The target is a nucleotidyltransferase domain-containing protein from Clostridia.

Target sequence: MAVTSLQEIRKTINSICQDDRINRIVLFGSYARGSEDDHSDIDLFIDSDRQITGFDYFELKACFEDALGCEIDLVSDVDLIPYSRIENEIRTTGVTVYER

Starting binder sequence: GLYFQYDLKTGKTTQLDKLPYDREDSKGGAPFPLKDGSYPYIKEKKKYYYAEFSNKKNSKERFEKLIKIFKKIKKNPKDKKKLEKLLNQ

Co-folded model of the target and the binder:
């Protein structure tokens, strides 16, 4: 089940990612650790050389939520705070699910 | 900075003394760089939009305009570029 969920996320993200500005998408948090439950959000980090802001960010978030069928937490490299809890979690648990 | 909340159900804008979340939690939000050099951070959480503005001049009116345009873009994504131009006039 957990392996299938990660592989489903990878398959779905790869099938719908069309924005040339995205270098890499990293799954982190409970889904990356295999500790998710029915209420867990999918945590994704976007590396786009800080190019995805404003309305583009919210459109991308909605697109991923529609394709995955659940809410996601999307972290943009534009707003990632150095040495933050979120940065540490991405670094320690992250699994690349898309790379250009 | 100045903090605002927009209630999606009522359409009401409220100025806040502080944001109801940890700023280090960057999930669900993004900066909106504007032509006037400001870049408010907009966070969507549940039934609200939250914003932080550093420029005090007309911040409430600018936030309400941003939210109206954002809602229109969500309804009509094809019009995104047209609607973005209106935001920066």
């Amino acid at each position: 089940m957990a392996v299938t969920s990660l592989q489903e996320i990878r398959k779905t993200i790869n099938s719908i990612c069309q924005d040339d500005r995205i270098n890499r998408i990293v799954l982190f948090g409970s889904y990356a650790r295999g500790s998710e439950d029915d209420h867990s959000d999918i945590d994704l980090f976007i590396d786009s050389d800080r190019q995805i802001t404003g309305f583009d960010y919210f459109e991308l978030k909605a697109c991923f939520e529609d394709a995955l069928g659940c809410e996601i937490d999307l972290v943009s490299d534009v707003d990632l705070i150095p040495y933050s809890r979120i940065e540490n979690e991405i670094r320690t648990t992250g699994v690349t699910v898309y790379e250009r | 900075g100045l903090y605002f909340q927009y209630d999606l159900k009522t359409g009401k804008t409220t100025q806040l003394d502080k944001l109801p979340y940890d700023r280090e939690d960057s999930k669900g939000g993004a900066p909106f760089p504007l032509k006037d050099g400001s870049y408010p951070y907009i966070k969507e959480k549940k039934k609200y939009y939250y914003a932080e503005f550093s420029n005090k001049k007309n911040s409430k009116e600018r936030f309400e305009k941003l939210i109206k345009i954002f809602k229109k873009i969500k309804k009509n994504p094809k019009d995104k570029k047209k609607l973005e131009k209106l935001l920066n006039q």

All structures and effects on binding described here come from computation, and none has been measured by experiment.

The first step introduces Tyr41Lys into a strand of the binder, where the tyrosine lies against target Asp79 and hydrogen-bonds to it. Predicted binding to the target moves downward, and the starting design remains the parent sequence. The variant has no reliable placement on the target. Although lysine complements the charge of aspartate, a flexible chain probably cannot replace the shape and support of the ring.

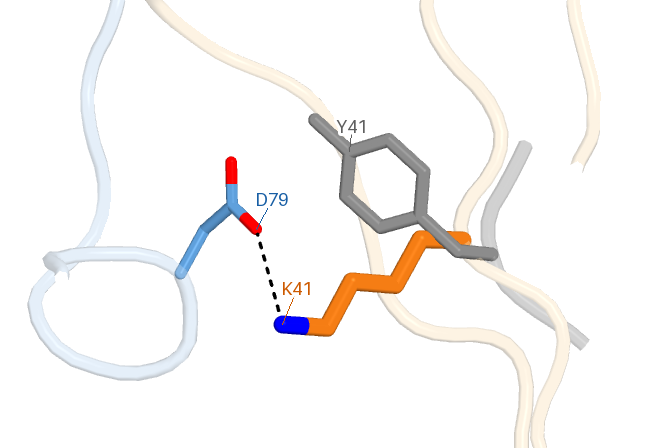
Tyr41Lys beside target Asp79, with the old side chain in gray, the new one in orange and target residues in blue. These views use one predicted model apiece and draw its polar contacts as dashes; the text goes by what most predictions agree on, which may be fewer bonds.

Phe32Ser alters a binder loop residue that rests on target Gly54, Phe55 and Phe58. Carrying this mutation, the binder is predicted to be weaker than the parent sequence, which is retained. No dependable complex emerges, plausibly because a small polar side chain leaves the target's aromatic patch uncovered.

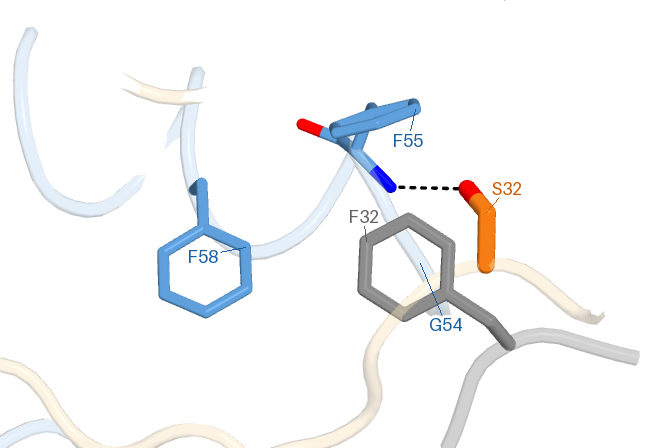
Phe32Ser with target Gly54, Phe55 and Phe58.

Ile73Gln lies in the binder's helix, where the isoleucine contacts target Phe55. Compared with the parent sequence, it is predicted to reduce affinity and is not kept. The binding position again becomes uncertain. An amide is probably a poor partner for the phenyl ring, since burying it costs hydrogen bonds to water.

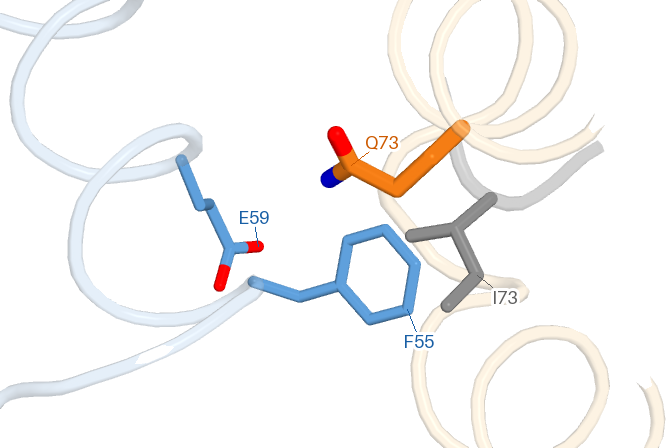
Ile73Gln with target Phe55 and Glu59.

Glu24Lys reverses the charge of a binder loop residue that only grazes target Ile81, Ser84, Arg85 and Ile86. If it is introduced, the expected result is essentially no change in binding, so the parent sequence stands. The lysine brushes the same residues except Arg85. Such light contact suggests a peripheral position where charge matters little.

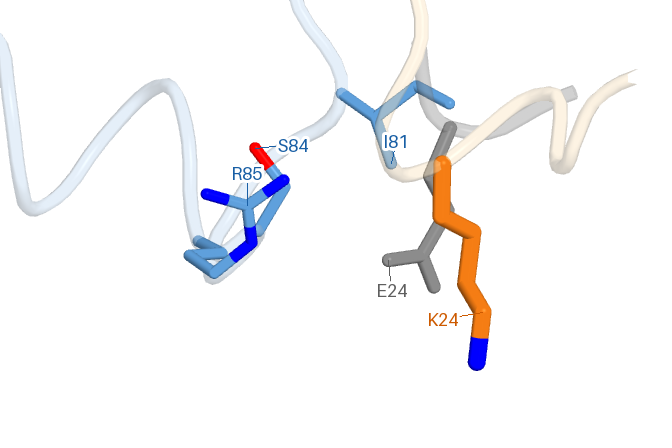
Glu24Lys with target Ile81, Ser84 and Arg85.

Phe32Ile returns to the binder ring that covers target Gly54, Phe55 and Phe58. Judged against the parent sequence, it confers little change in predicted binding and is not adopted. Isoleucine reaches the same target residues. Binder Pro31 loses its contacts with target Gly54 and Val78, while binder Lys46 gains a hydrogen bond involving the backbone with target Glu71. Together with the serine result, this suggests that position 32 needs nonpolar bulk but not necessarily an aromatic ring.

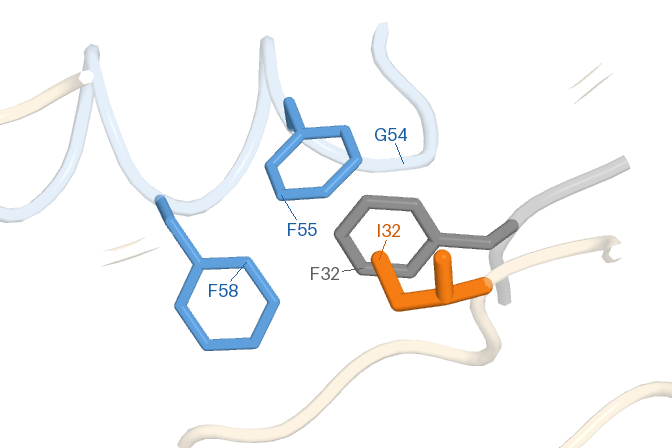
Phe32Ile with target Gly54, Phe55 and Phe58.

Phe70Ile changes a residue of the binder's helix that meets target Phe55 and Phe58. There is reason to expect that it makes binding stronger, and the variant becomes the parent sequence. Isoleucine keeps both aromatic partners, and binder Lys74 now reaches target Ala62. The smaller side chain may let the helix settle more closely against the target while keeping the contact hydrophobic.

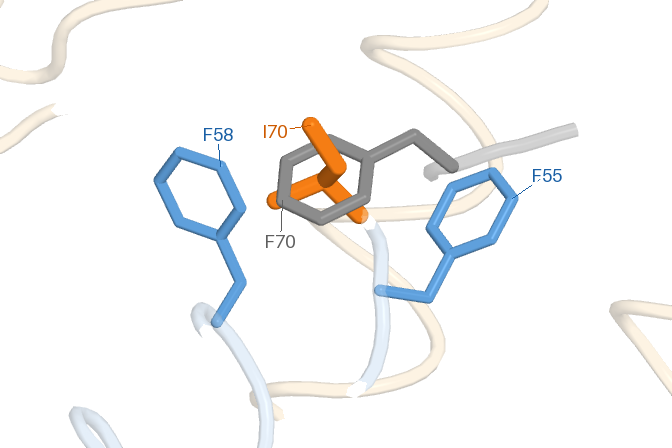
Phe70Ile with target Phe55 and Phe58.

The next step combines Glu24Trp+Gly28Met in one binder loop. In the parent sequence, Glu24 touches target Ile81, and the backbone of Gly28 hydrogen-bonds to target Tyr57 and to the backbone of target Leu74. The predicted direction for binding is downward, and neither mutation is carried forward.

The tryptophan contacts target Ile81 and Ser84 and forms a backbone hydrogen bond with target Arg85. The methionine lies against target Asp79, but the glycine's hydrogen bonds are gone, as is the bond from binder Gly29 to target Tyr57. Disruption of this close backbone approach is a plausible cause, although the two mutations are not tested separately.

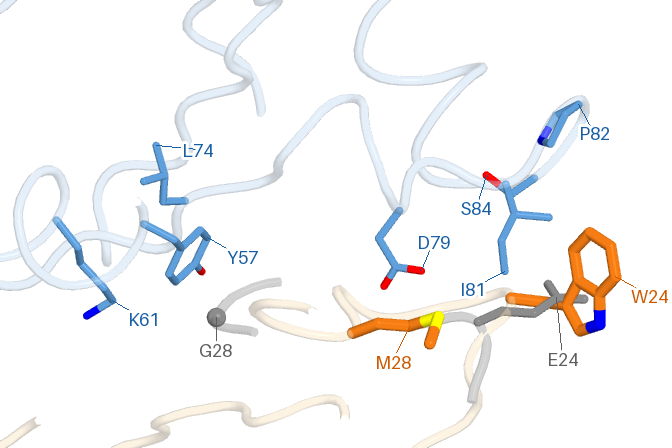
Glu24Trp+Gly28Met with nearby target residues, including Tyr57, Leu74, Asp79, Ile81 and Ser84.

Pro31His affects a binder strand residue that contacts target Val78 and shares a backbone hydrogen bond with target Gly54. With this mutation, the binder is predicted to be stronger than the parent sequence, and the mutation is kept. The bond to Gly54 persists. The histidine side chain hydrogen-bonds to target Asp79, and further bonds involving backbone atoms link the residue to target Thr53 and Asp79. Unlike proline, histidine can donate hydrogen bonds, which probably outweighs the lost contacts with Val78 and between binder Ser26 and target Asp79.

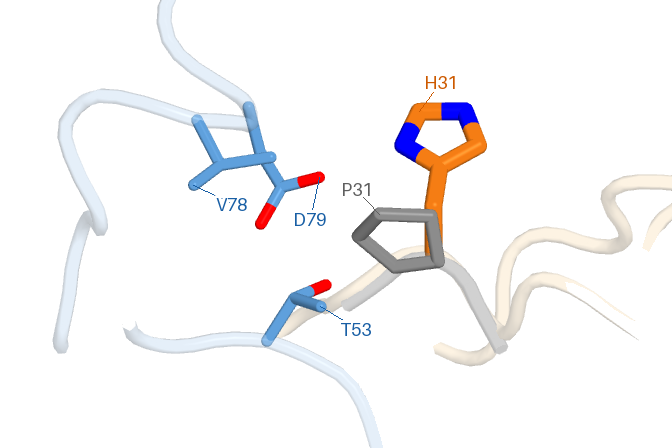
Pro31His with target Thr53, Val78 and Asp79.

Phe32Tyr adds a hydroxyl group to the binder ring that lies over target Gly54, Phe55 and Phe58. Compared with the parent sequence, it is predicted to reduce affinity sharply and is discarded. Tyrosine retains Gly54 and Phe55 but loses Phe58. Since isoleucine was tolerated earlier and serine was not, the site appears to need a sizeable, fully nonpolar group, with little room for a hydroxyl at the tip.

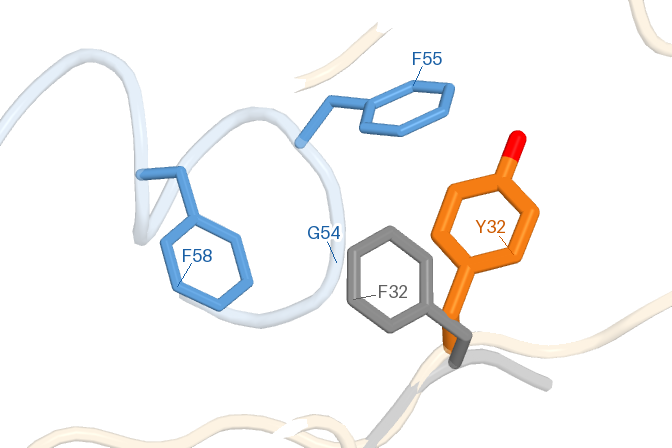
Phe32Tyr with target Gly54, Phe55 and Phe58.

Glu84Ile replaces an acidic residue of the binder's helix that touches target Phe55 and sits near the like-charged target Asp56. If it is introduced, predicted binding stays about level, and the parent sequence is unchanged. Isoleucine keeps the Phe55 contact and removes the close pairing of negative charges. That repulsion may cost little, perhaps because water screens it.

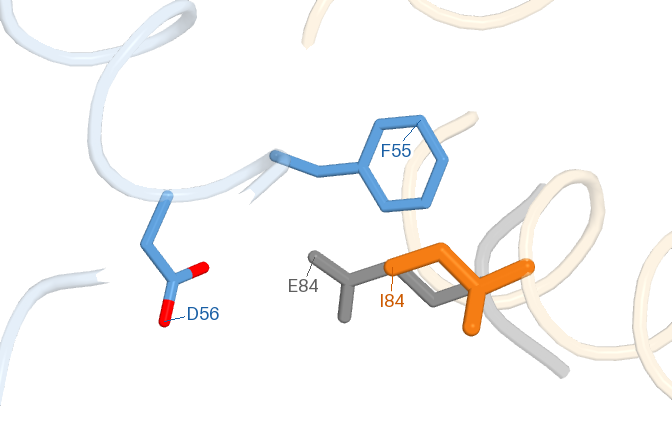
Glu84Ile with target Phe55 and Asp56.

Lys74Asn shortens the side chain of the binder's helix that reaches target Ala62. Judged against the parent sequence, it confers greatly diminished binding in the prediction and is rejected. The asparagine has no persistent target contact, and the binder takes up a different position. The long hydrocarbon portion of lysine may provide a contact with Ala62 that a short polar residue cannot.

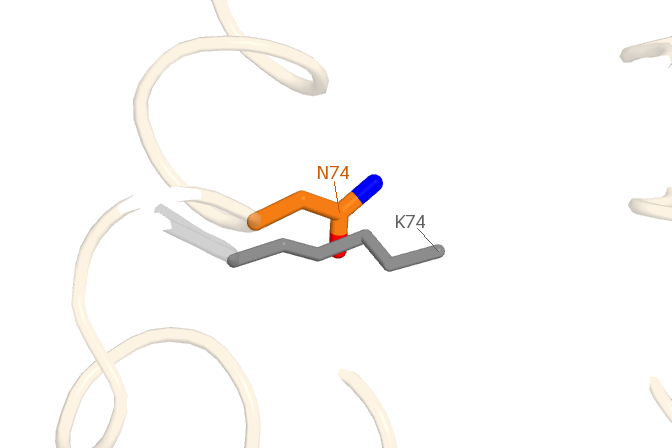
Lys74Asn, with the parent binder overlaid on the variant's pose and no target residue near enough to draw.

Leu66Arg places a charge in the binder's helix, where the leucine contacts target Phe55. There is reason to expect that it makes binding neither stronger nor weaker, and leucine is retained. Arginine still lies against Phe55, possibly through its hydrocarbon segment. The surroundings shift, however: binder Pro77 moves from target Glu59 to Cys63, binder His31 loses its bond to target Thr53, and binder Tyr49 leaves target Phe58. In this sequence, the interface seems able to absorb the arginine by adjusting.

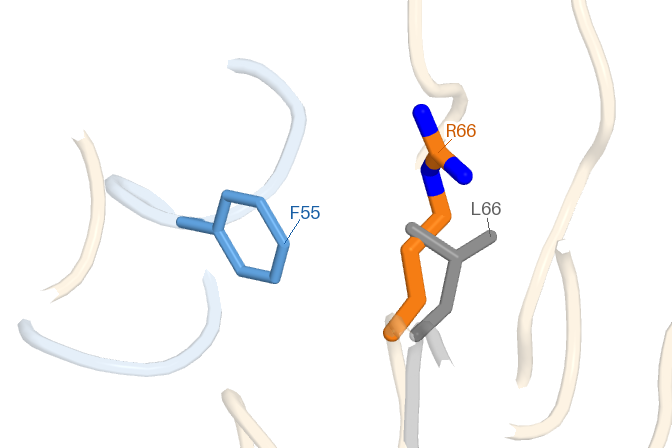
Leu66Arg with target Phe55.

Tyr50Leu alters a binder strand residue that has no lasting contact with the target. Predicted binding moves upward, and the variant becomes the parent sequence. Leucine makes no lasting contact either, and the contacts of binder Glu24 with target Ile81 and of binder Tyr49 with target Phe58 disappear. The interface contacts do not explain the gain, which may arise within the binder's own fold.

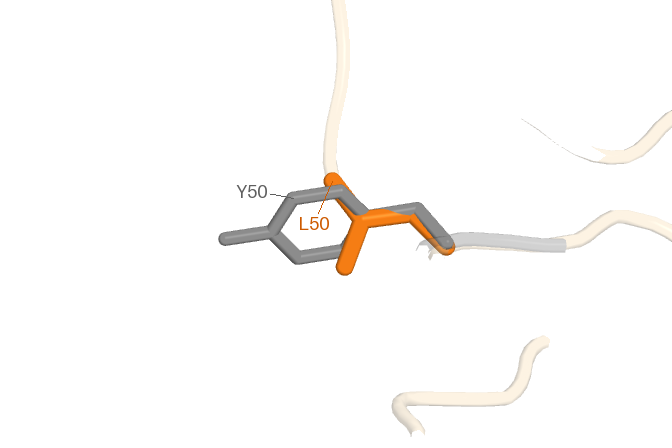
Tyr50Leu, with no target residue near enough to draw.

Lys27Ile changes a binder loop residue that lies along target Phe28, Asp73, Val75 and Ile86 and forms a salt bridge with target Asp43. Carrying it, the binder is expected to be weaker than the parent sequence, so lysine stays. Isoleucine keeps Asp73, Val75 and Ile86 but loses Phe28 and the salt bridge. A new salt bridge between binder Asp25 and target Arg85 apparently does not compensate. This site probably suits lysine because it offers both nonpolar surface for the chain and acidic groups for the tip.

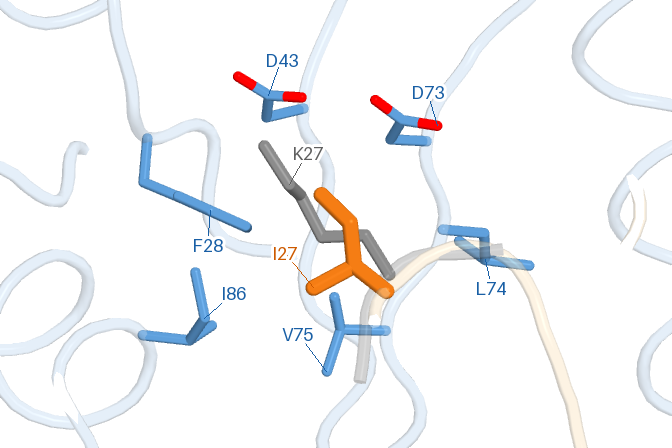
Lys27Ile with target Phe28, Asp43, Asp73, Leu74, Val75 and Ile86.

Pro77Lys lies in the binder's helix, where the proline rests against target Glu59. Compared with the parent sequence, it is predicted to reduce affinity severely and is dropped. The variant cannot be placed reliably, even though acidic target residues are nearby. A long charged side chain may fit poorly here, but there are no dependable contacts from which to establish the cause.

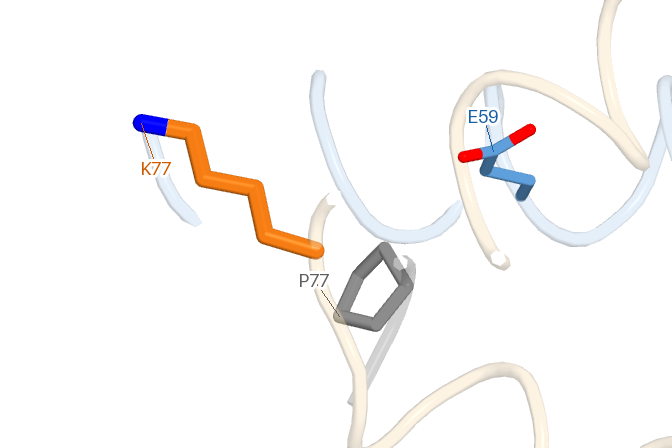
Pro77Lys near target Glu59, with the variant overlaid on the parent's pose.

Lys74Tyr+Pro77Ile changes two residues of the binder's helix, which touch target Ala62 and Glu59, respectively. If both are introduced, the predicted verdict for binding is improvement, and the pair enters the parent sequence. Tyrosine keeps the Ala62 contact, while isoleucine lies against target Ala62, Cys63 and Asp66. Binder Lys81 gains a salt bridge with target Asp66, and binder Lys80 gives up its interactions with target Phe55, Asp56 and Glu59.

The binder thus appears to cover more of the target helix around Ala62, and removing a proline may also make its own helix more regular. This step alone cannot divide the credit between the mutations.

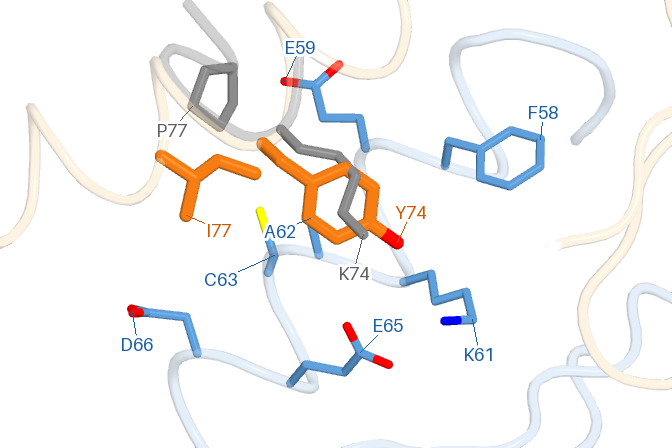
Lys74Tyr+Pro77Ile with nearby target residues, including Glu59, Ala62, Cys63 and Asp66.

Leu66Arg is now applied to the updated parent sequence, in which the binder's leucine still contacts target Phe55. Judged against this parent, it confers much poorer predicted binding and is rejected. No reliable complex is obtained, although the same mutation was neutral before Tyr50Leu and Lys74Tyr+Pro77Ile were adopted. The revised binder may have less freedom to adjust around a charge beside Phe55. Tolerance in one sequence therefore need not transfer to another.

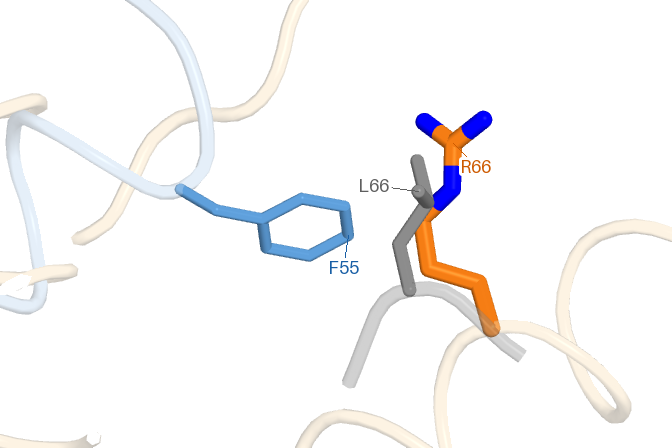
Leu66Arg near target Phe55, with the variant overlaid on the parent's pose.

Ala30Ile enlarges a binder strand residue that sits against target Tyr57. There is reason to expect that it makes binding far weaker, and alanine is retained. Isoleucine touches target Thr53 and Phe58 as well as Tyr57, and binder His31 gains close contact with target Asp79. The added contacts do not account for the loss. One possibility is that the branched side chain crowds a segment that must lie close to the target.

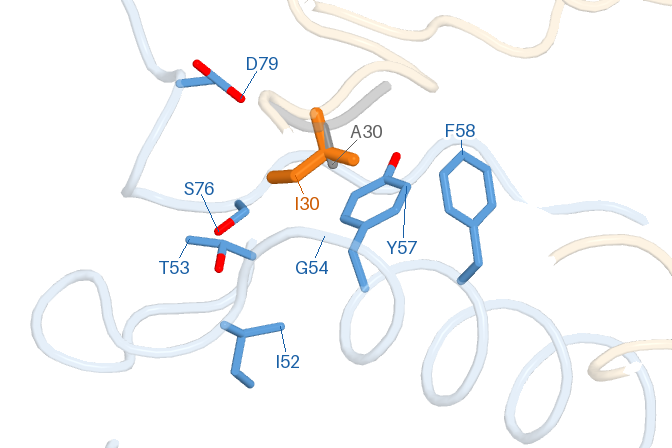
Ala30Ile with nearby target residues, including Thr53, Tyr57, Phe58 and Asp79.

Ile77Pro restores the binder's original residue, replacing the isoleucine that contacts target Ala62, Cys63 and Asp66 while leaving binder Tyr74 in place. Predicted binding moves steeply downward, and the parent sequence is retained. The proline makes no stable target contact, and the binder shifts to another position. Ile77 therefore appears necessary for the benefit of the pair, probably through its nonpolar surface and better fit within a helix. Whether it would help without Tyr74 is untested.

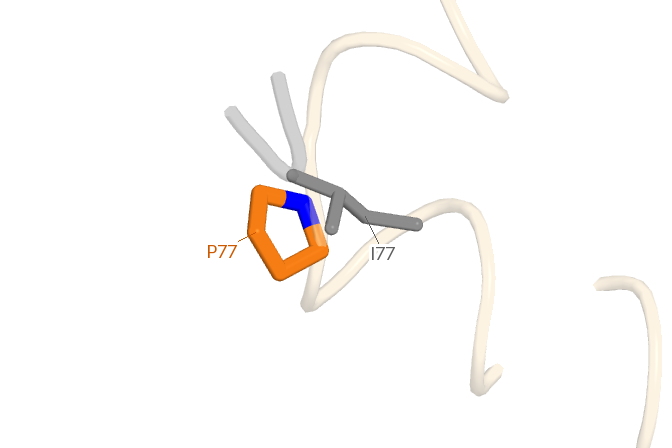
Ile77Pro, with the parent binder overlaid on the variant's pose and no target residue near enough to draw.

The best design overall carries Pro31His+Tyr50Leu+Phe70Ile+Lys74Tyr+Pro77Ile. It is predicted to bind far better than the starting design, and its interface is modelled with confidence.

Final binder sequence: GLYFQYDLKTGKTTQLDKLPYDREDSKGGAHFPLKDGSYPYIKEKKKYYLAEFSNKKNSKERFEKLIKIIKKIYKNIKDKKKLEKLLNQ

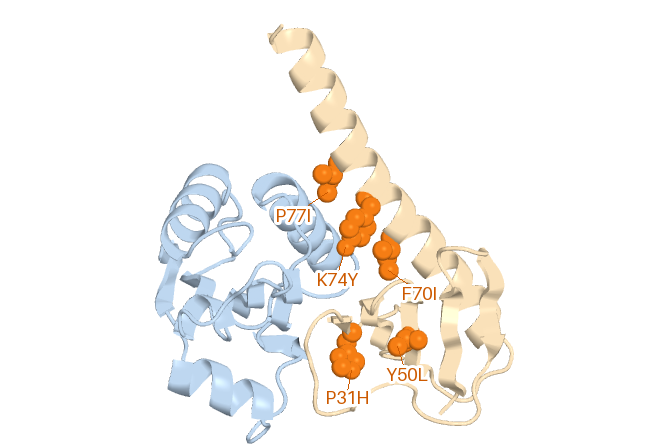
The whole final complex, with the target in pale blue, the binder in pale orange and side chains that differ from the start as orange spheres.

The predictions favor a binder that covers target Phe55 and Phe58 with nonpolar side chains, supplied here by binder Phe32, Leu66, Ile69, Ile70 and Ile73. Larger is not always better, since isoleucine outperforms phenylalanine at position 70 and roughly matches it at position 32. Further along the binder's helix, the favored arrangement pairs Tyr74 with Ile77 over target Ala62 and Cys63, with binder Lys81 forming a salt bridge to target Asp66.

In the binder's loop and adjoining strand, the predictions favor lysine at position 27 to reach target Asp43, small residues at positions 28 to 30 beside target Tyr57, and histidine at position 31 to hydrogen-bond with target Asp79. Away from the interface, they prefer leucine to tyrosine at binder position 50, for reasons the contacts do not reveal.

They disfavor polar or charged groups against the target's aromatic patch at binder positions 32 and 73 and, in the final sequence, at position 66. Also to be avoided are added bulk at position 30, lysine in place of Tyr41, asparagine at position 74, lysine at position 77, and proline at position 77 once Tyr74 is present.